The target is FlgN, a flagellar protein from Elstera, and the sequence used here may be just one domain of it. Its binding site lies along helices that mix nonpolar side chains with charged and polar ones. Every structure and outcome below is computed, not measured.

Target sequence: MTTIKGADMTDFADDDQDRSALAALSFDLREVTELVDRLTAILDEETALIDEGRIAEIEPLQVEKNRLSAAIRQGTGSLEPIIDVLYETEDPDIAADRDDMIDAVLMLKDASEQNERVLRAALRATSRLVSALVHTARNVANEDARAYSAGGSVVKNMPGGPNGSFDQTL

Starting design, a 64-residue minibinder: MSEEEVEEKLFKEFLEFVKRKREEYKKKYGDDAESYFFGPNTSGLLQIIYEFAKEKIEELAKKR

Predicted starting complex, target first:
């Protein structure tokens, strides 16, 4: 009962403060749960993008992941001093909110582990992209050199002595 | 051009690309951009390396 009863204000002021504290706690628990659920959704989206090779699309997700992680850390840090009370609560509404938050955190843990596995696999696969970059850069340089040599048409009759005896091809 | 000379040139270009991205992200996302993209977080590293390699491959393909 949140209604103020002026005739018995002393008794109801204590009950109103208790109800206000429980309502504030419920709000805090639900707020953390919502943040955790949003981070889970962001991680699942990042995982899907990486699985599909759409790496360029993850930039805004980096920002949101870090903002949500910081907000979750702040919210859970605010709950840490009362963790024993939360664990042992007899209030059924608070217990339900606590259990929902725990479930959300467990789901976040699973999403984070899957995301990390995909990230590690993608980093290993990125070596192929770097190799393609190196090969493409070398092919462009070699084609320029061959075009210049083909213009000269006499590369087969290279001047000078044996190259293997004293030059950088040593 | 030797393979080592190509790799050294690409590495220098990568460092310059990273410098440009730090400035871009700071302008776009503010002072916290450093931790978002350039911390020890593997998805930030993946993103930066991928973007550099893609940009360079596309530039070289246009020259062919």
């Amino acid at each position: 009962m949140t209604t103020i009863k002026g005739a018995d204000m002393t008794d109801f002021a204590d009950d109103d403060q208790d109800r206000s504290a429980l309502a504030a706690l419920s709000f805090d628990l639900r707020e953390v749960t919502e943040l955790v659920d949003r981070l889970t959704a962001i991680l699942d989206e990042e995982t899907a993008l990486i699985d599909e090779g759409r790496i360029a699309e993850i930039e805004p997700l980096q920002v949101e992941k870090n903002r949500l992680s910081a907000a979750i850390r702040q919210g859970t840090g605010s709950l840490e001093p009362i963790i024993d009370v939360l664990y042992e609560t007899e209030d059924p509404d608070i217990a339900a909110d606590r259990d929902d938050m725990i479930d959300a955190v467990l789901m976040l843990k699973d999403a984070s582990e899957q995301n990390e596995r995909v990230l590690r696999a993608a980093l290993r696969a990125t070596s192929r992209l770097v190799s393609a970059l190196v090969h493409t850069a070398r092919n462009v340089a070699n084609e320029d050199a061959r075009a210049y040599s083909a213009g000269g048409s006499v590369v087969k009759n290279m001047p000078g002595g044996p190259n293997g005896s004293f030059d950088q091809t040593l | 051009m030797s393979e080592e000379e190509v790799e050294e040139k690409l590495f220098k270009e990568f460092l310059e690309f990273v410098k440009r991205k730090r400035e871009e992200y700071k302008k776009k996302y503010g002072d916290d951009a450093e931790s978002y993209f350039f911390g020890p977080n593997t998805s930030g590293l993946l993103q930066i390396i991928y973007e550099f390699a893609k940009e360079k491959i596309e530039e070289l393909a246009k020259k062919r």

The binder has three helices. The first reaches target residues L133, V134 and R138 at one end and E59 at the other. The second lies against target Q62, V63 and N66, while the third crosses a largely nonpolar target surface that includes I55, L123 and L129. Each trial makes one or two swaps in the baseline, the best design so far, and is judged against it.

Trial 1 makes Y50F in the binder's third helix, where the tyrosine rests on target I55 and L129. The predicted effect on binding is neutral, and the baseline stands. Phenylalanine touches both residues too, which suggests that the hydroxyl adds little.

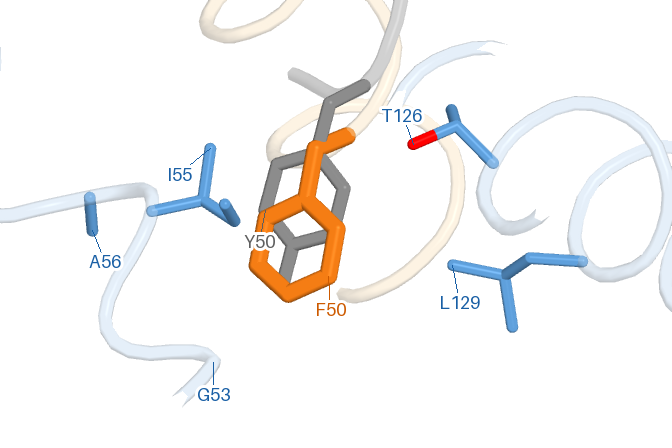
Y50F, with the old side chain in gray, the new one in orange and target residues, including I55 and L129, in blue. Each close-up shows one of several predicted models, with close polar atoms joined by dashes; only those that persist from model to model count as bonds in the text.

Trial 2 pairs Y50I with A53V, one turn along, where the alanine touches target L129. Modelled binding stays about level, so neither swap is kept. Isoleucine holds target I55 but loses L129, while valine reaches both L129 and L133. The gain at one position may offset the loss at the other.

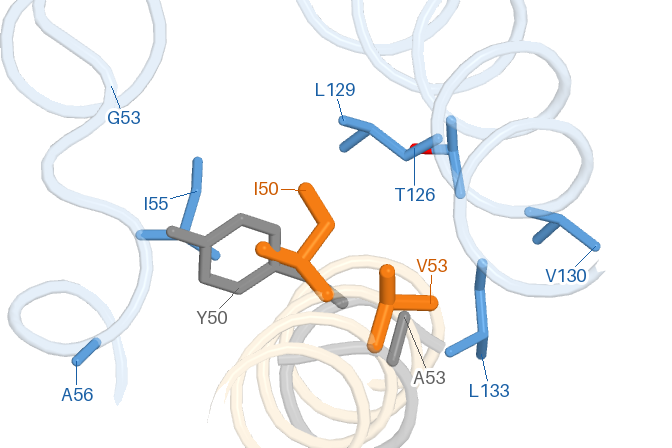
Y50I and A53V beside target I55, L129 and L133.

Trial 3 combines Y50D with Y29L in the first helix. Binder Y29 hydrogen-bonds to target E59 and lies against both E59 and V63. The pair is predicted to impair binding severely and is dropped. The variant cannot be placed reliably on the target. A charge beside nonpolar residues and a lost hydrogen bond are both plausible causes, which this trial cannot separate.

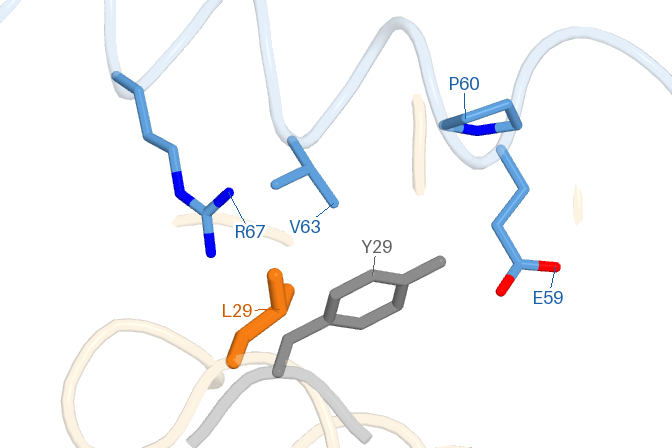
Y29L, with the variant laid onto the earlier design's pose, near target E59, P60 and V63.

Trial 4 makes F37Y in the second helix, where the ring sits against target E59, Q62 and V63. The computed effect is detrimental, so phenylalanine stays. No dependable bound arrangement emerges to explain this, though the added hydroxyl may lack room or a hydrogen-bond partner.

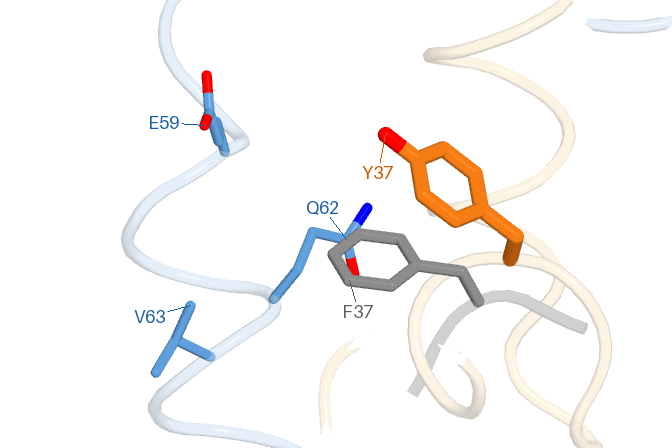
F37Y beside target E59, Q62 and V63.

Trial 5 tries S43F near the start of the third helix, replacing a serine that hydrogen-bonds to target Q62 and K65. Predicted binding holds roughly steady, and the baseline is unchanged. The ring trades those bonds for contact with target L119, and the binder shifts position. That shift may be how the interface makes room for the bulk.

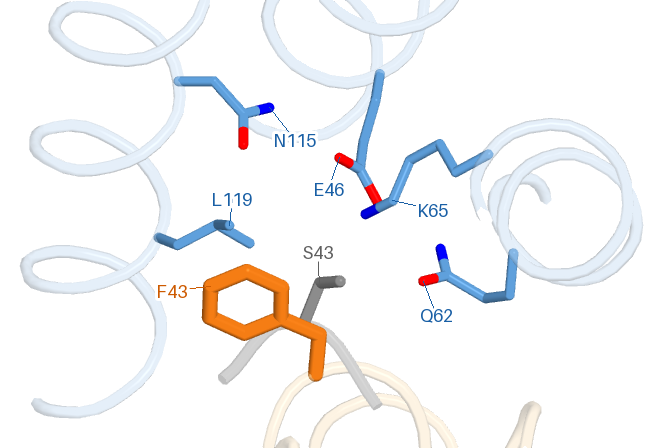
S43F among target Q62, K65 and L119.

Trial 6 makes Q47M in the third helix, where glutamine lies against target I58 and E59. The swap is expected to improve binding, and it joins the baseline. Methionine touches the same residues, while a few contacts elsewhere disappear, including the hydrogen bond from binder S43 to target Q62. A nonpolar side chain probably suits target I58 and the carbon stem of E59 better than an amide, which is costly to take out of water.

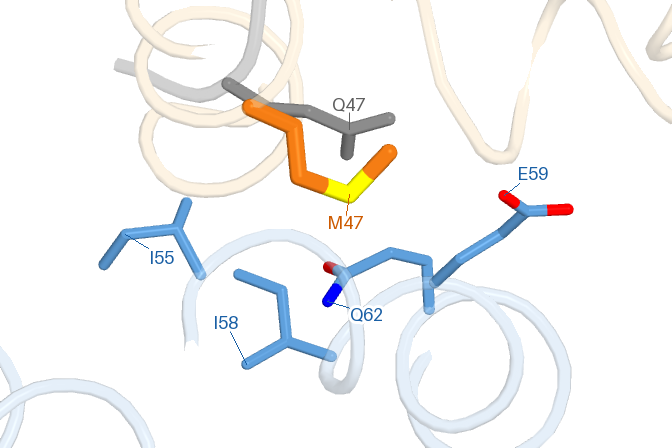
Q47M beside target I55, I58, E59 and Q62.

Trial 7 joins Y29L to E51L. Binder Y29 hydrogen-bonds to target E59, while binder E51, in the third helix, only grazes target A56. The predicted effect is strongly detrimental, and both swaps are discarded. The model settles on no trustworthy placement. Y29L has now appeared in two large setbacks, which casts suspicion on losing the tyrosine, although neither trial tests that alone.

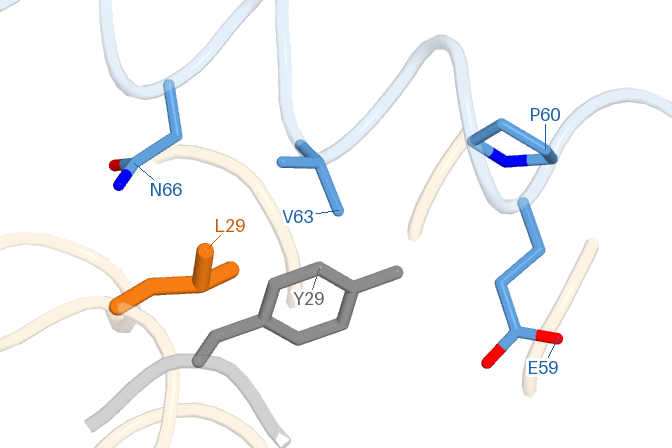
Y29L near target E59, P60, V63 and N66.

Trial 8 makes R64H at the binder's tail, where arginine brushes target T136. Computed binding stays about level, and arginine remains. Histidine meets target V140 and hydrogen-bonds to target E143, but contacts made by a potentially mobile chain end may be worth little.

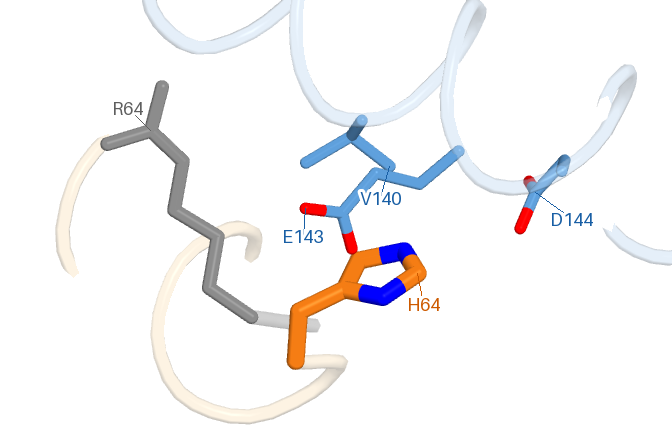
R64H, with the old binder laid onto the new pose, near target V140, E143 and D144.

Trial 9 combines S43K and I49S in the third helix. In this baseline, the serine hydrogen-bonds to target E46 and K65, and the isoleucine rests on target T126. The pair is predicted to make little difference and is not kept. Lysine forms a salt bridge with target E46, hydrogen-bonds to N115 and the backbone of Q62, and lies along I50, I58 and L119. However, it also approaches the positive charge of target K65, and binder S49 nearly loses touch with target T126. These gains and costs may cancel.

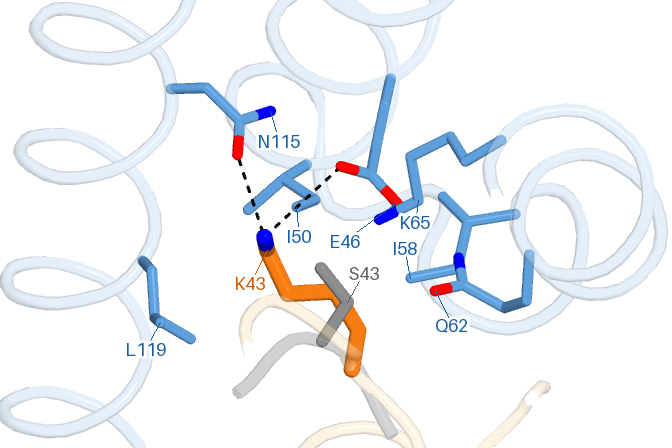
S43K among target E46, Q62, K65, N115 and L119.

Trial 10 makes E3Y and L46K. Binder E3, in the first helix, forms a salt bridge with target R138, and binder L46, in the third, nestles among target I50, I55, A122 and L123. The modelled effect is severely detrimental, so the baseline holds. There is no reliable complex to inspect. Putting a charge in a nonpolar pocket is a likely cause, though the lost salt bridge could also contribute.

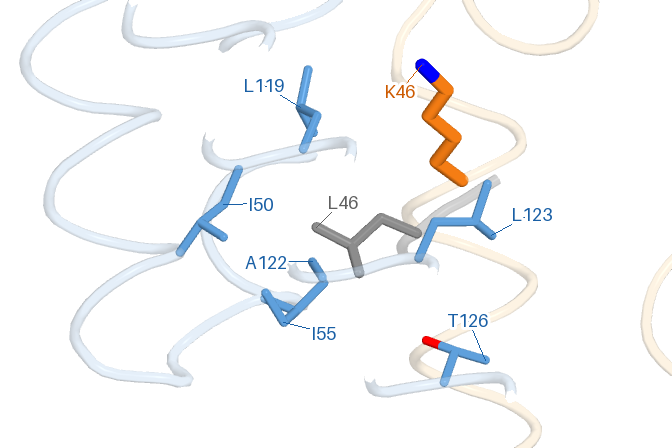
L46K among target I50, I55, A122 and L123.

Trial 11 pairs K28R with S43T. The first-helix lysine forms a salt bridge with target E59, and the serine bonds to target E46 and K65. Predicted binding drops, and the pair is set aside. Arginine preserves the bridge, while threonine gives up the hydrogen bonds and leans on target Q62 and L119. Binder T42 loses its own contact with target L119. Threonine's branched shape may fit awkwardly, but a cost from arginine cannot be excluded.

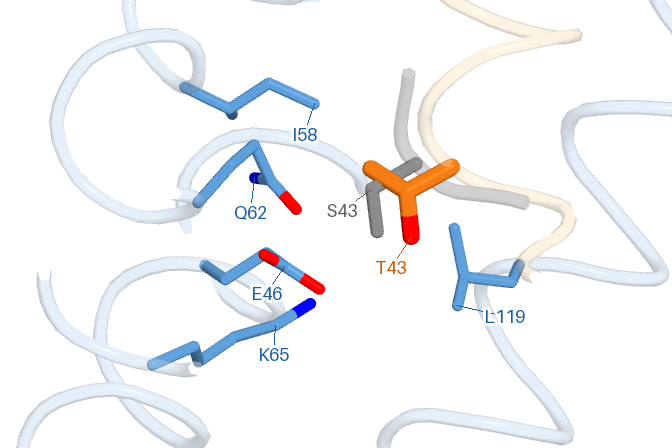
S43T among target E46, Q62, K65 and L119.

Trial 12 makes L10F and S43A. The first-helix leucine lies on target L133 and V134, and the serine again starts out bonded to target E46 and K65. Together the swaps are predicted to improve binding, and both enter the baseline. Phenylalanine keeps leucine's partners, alanine touches target L119, and binder T42 gains a hydrogen bond to target E116, although binder K56 leaves target L133. The larger ring may cover its nonpolar patch more fully, and alanine may steady the helix, but neither can take sole credit.

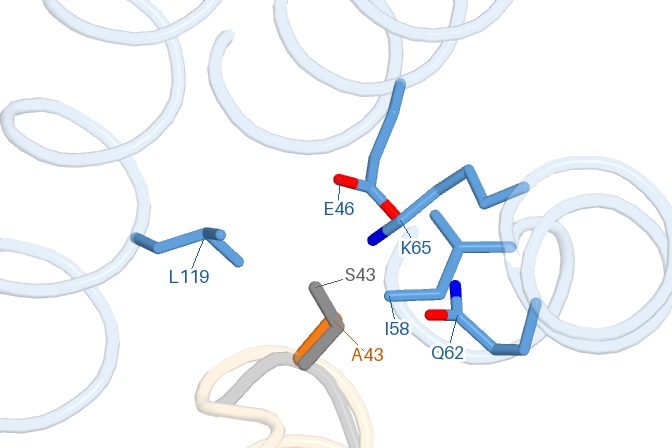
S43A among target E46, Q62, K65 and L119.

Trial 13 combines A43S with Y50N, where the alanine touches target L119 and the tyrosine touches target I55. The computed effect is neutral, leaving the baseline as it is. Serine regains its bonds to target E46 and K65, asparagine still reaches target I55, and binder T42 loses its bond to target E116. Unless the swaps offset each other, serine and alanine serve about equally at position 43, and position 50 needs no ring.

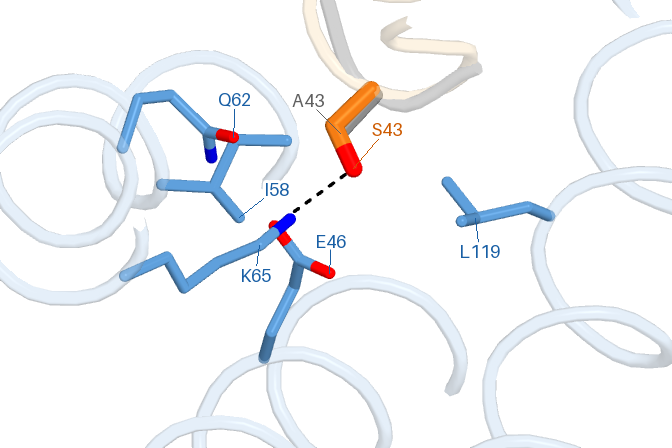
A43S among target E46, K65 and L119.

Trial 14 makes E7L and F10I in the first helix. The glutamate forms a salt bridge with target R138, and the ring covers target L133 and V134. Modelled binding falls sharply, so neither swap is kept. Leucine cannot form the bridge and only skims target V134, while isoleucine keeps target V134 but loses L133. The bond from binder T42 to target E116 also goes. Losing charge pairing and nonpolar coverage together probably loosens this end of the helix.

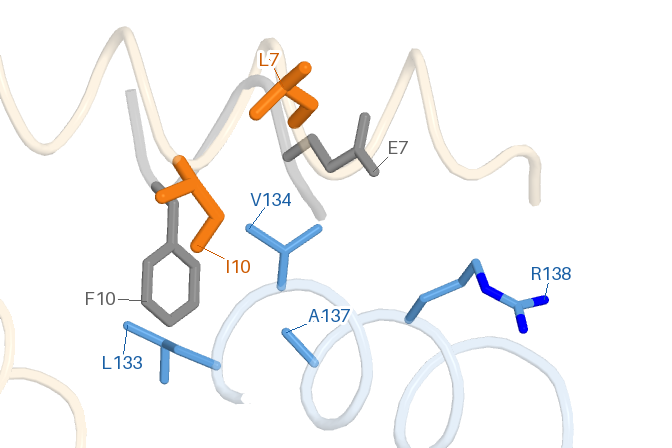
F10I and E7L beside target L133, V134, A137 and R138.

Trial 15 pairs Y36I with M47L. The second-helix tyrosine rests on target V63 and N66, and the methionine on target I58, E59 and Q62. The pair is expected to strengthen binding and becomes part of the baseline. Isoleucine keeps tyrosine's partners and adds target Q62, leucine settles against target A56 and E59, and binder L46 loses target I50. The two compact nonpolar side chains may fit this target helix better, though their separate contributions are unknown.

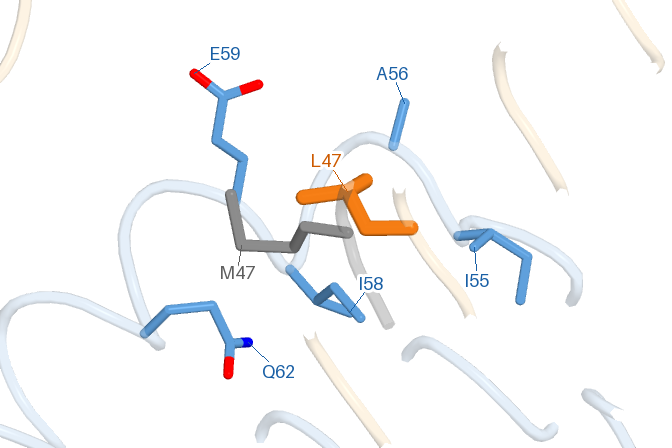
M47L beside target A56, I58, E59 and Q62.

Trial 16 makes S35E and I57M. The second-helix serine has no lasting contact with the target, while the third-helix isoleucine lies on target L129 and L133. The predicted effect is neutral, and the baseline is retained. Glutamate just reaches target N66, and methionine keeps both of isoleucine's partners, so the interface seems to gain little that is new.

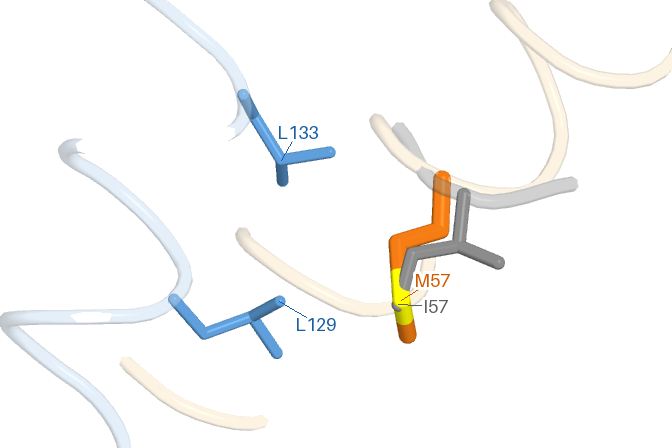
I57M beside target L129 and L133.

The best design overall comes from trial 15. It differs from the start by L10F, Y36I, S43A and Q47L, and its predicted binding is far better.

Final sequence: MSEEEVEEKFFKEFLEFVKRKREEYKKKYGDDAESIFFGPNTAGLLLIIYEFAKEKIEELAKKR

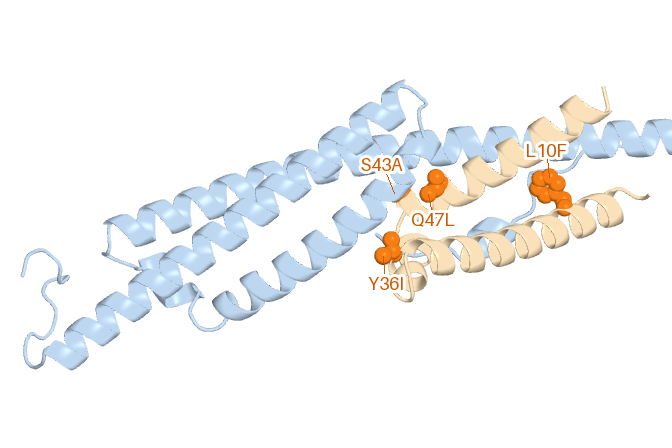
The whole final complex, with the target in pale blue, the binder in pale orange and the side chains that differ from the start as orange spheres.

Against this target, the predictions favor nonpolar contacts from all three binder helices. They favor phenylalanine at position 10 against target V134, isoleucine at 36 and phenylalanine at 37 around target Q62, and leucine at 46 among target I55, A122 and L123. Position 47 prefers methionine or leucine, and replacing its glutamine with methionine is the only gain traced to a single swap.

Around these contacts, the favored designs keep polar partners for the target's charges: binder E3 and E7 for target R138, and binder K28 and Y29 for target E59. Alanine or serine suits position 43, where larger residues bring no predicted gain. Position 50 tolerates several uncharged side chains, and the changes tried at 35, 57 and 64 appear to matter little.

The predictions argue against tyrosine at 37. On the less certain evidence of paired swaps, they also discourage lysine at 46, aspartate at 50, leucine in place of Y29, threonine at 43 together with arginine at 28, and giving up a salt bridge to target R138, particularly along with the ring at position 10.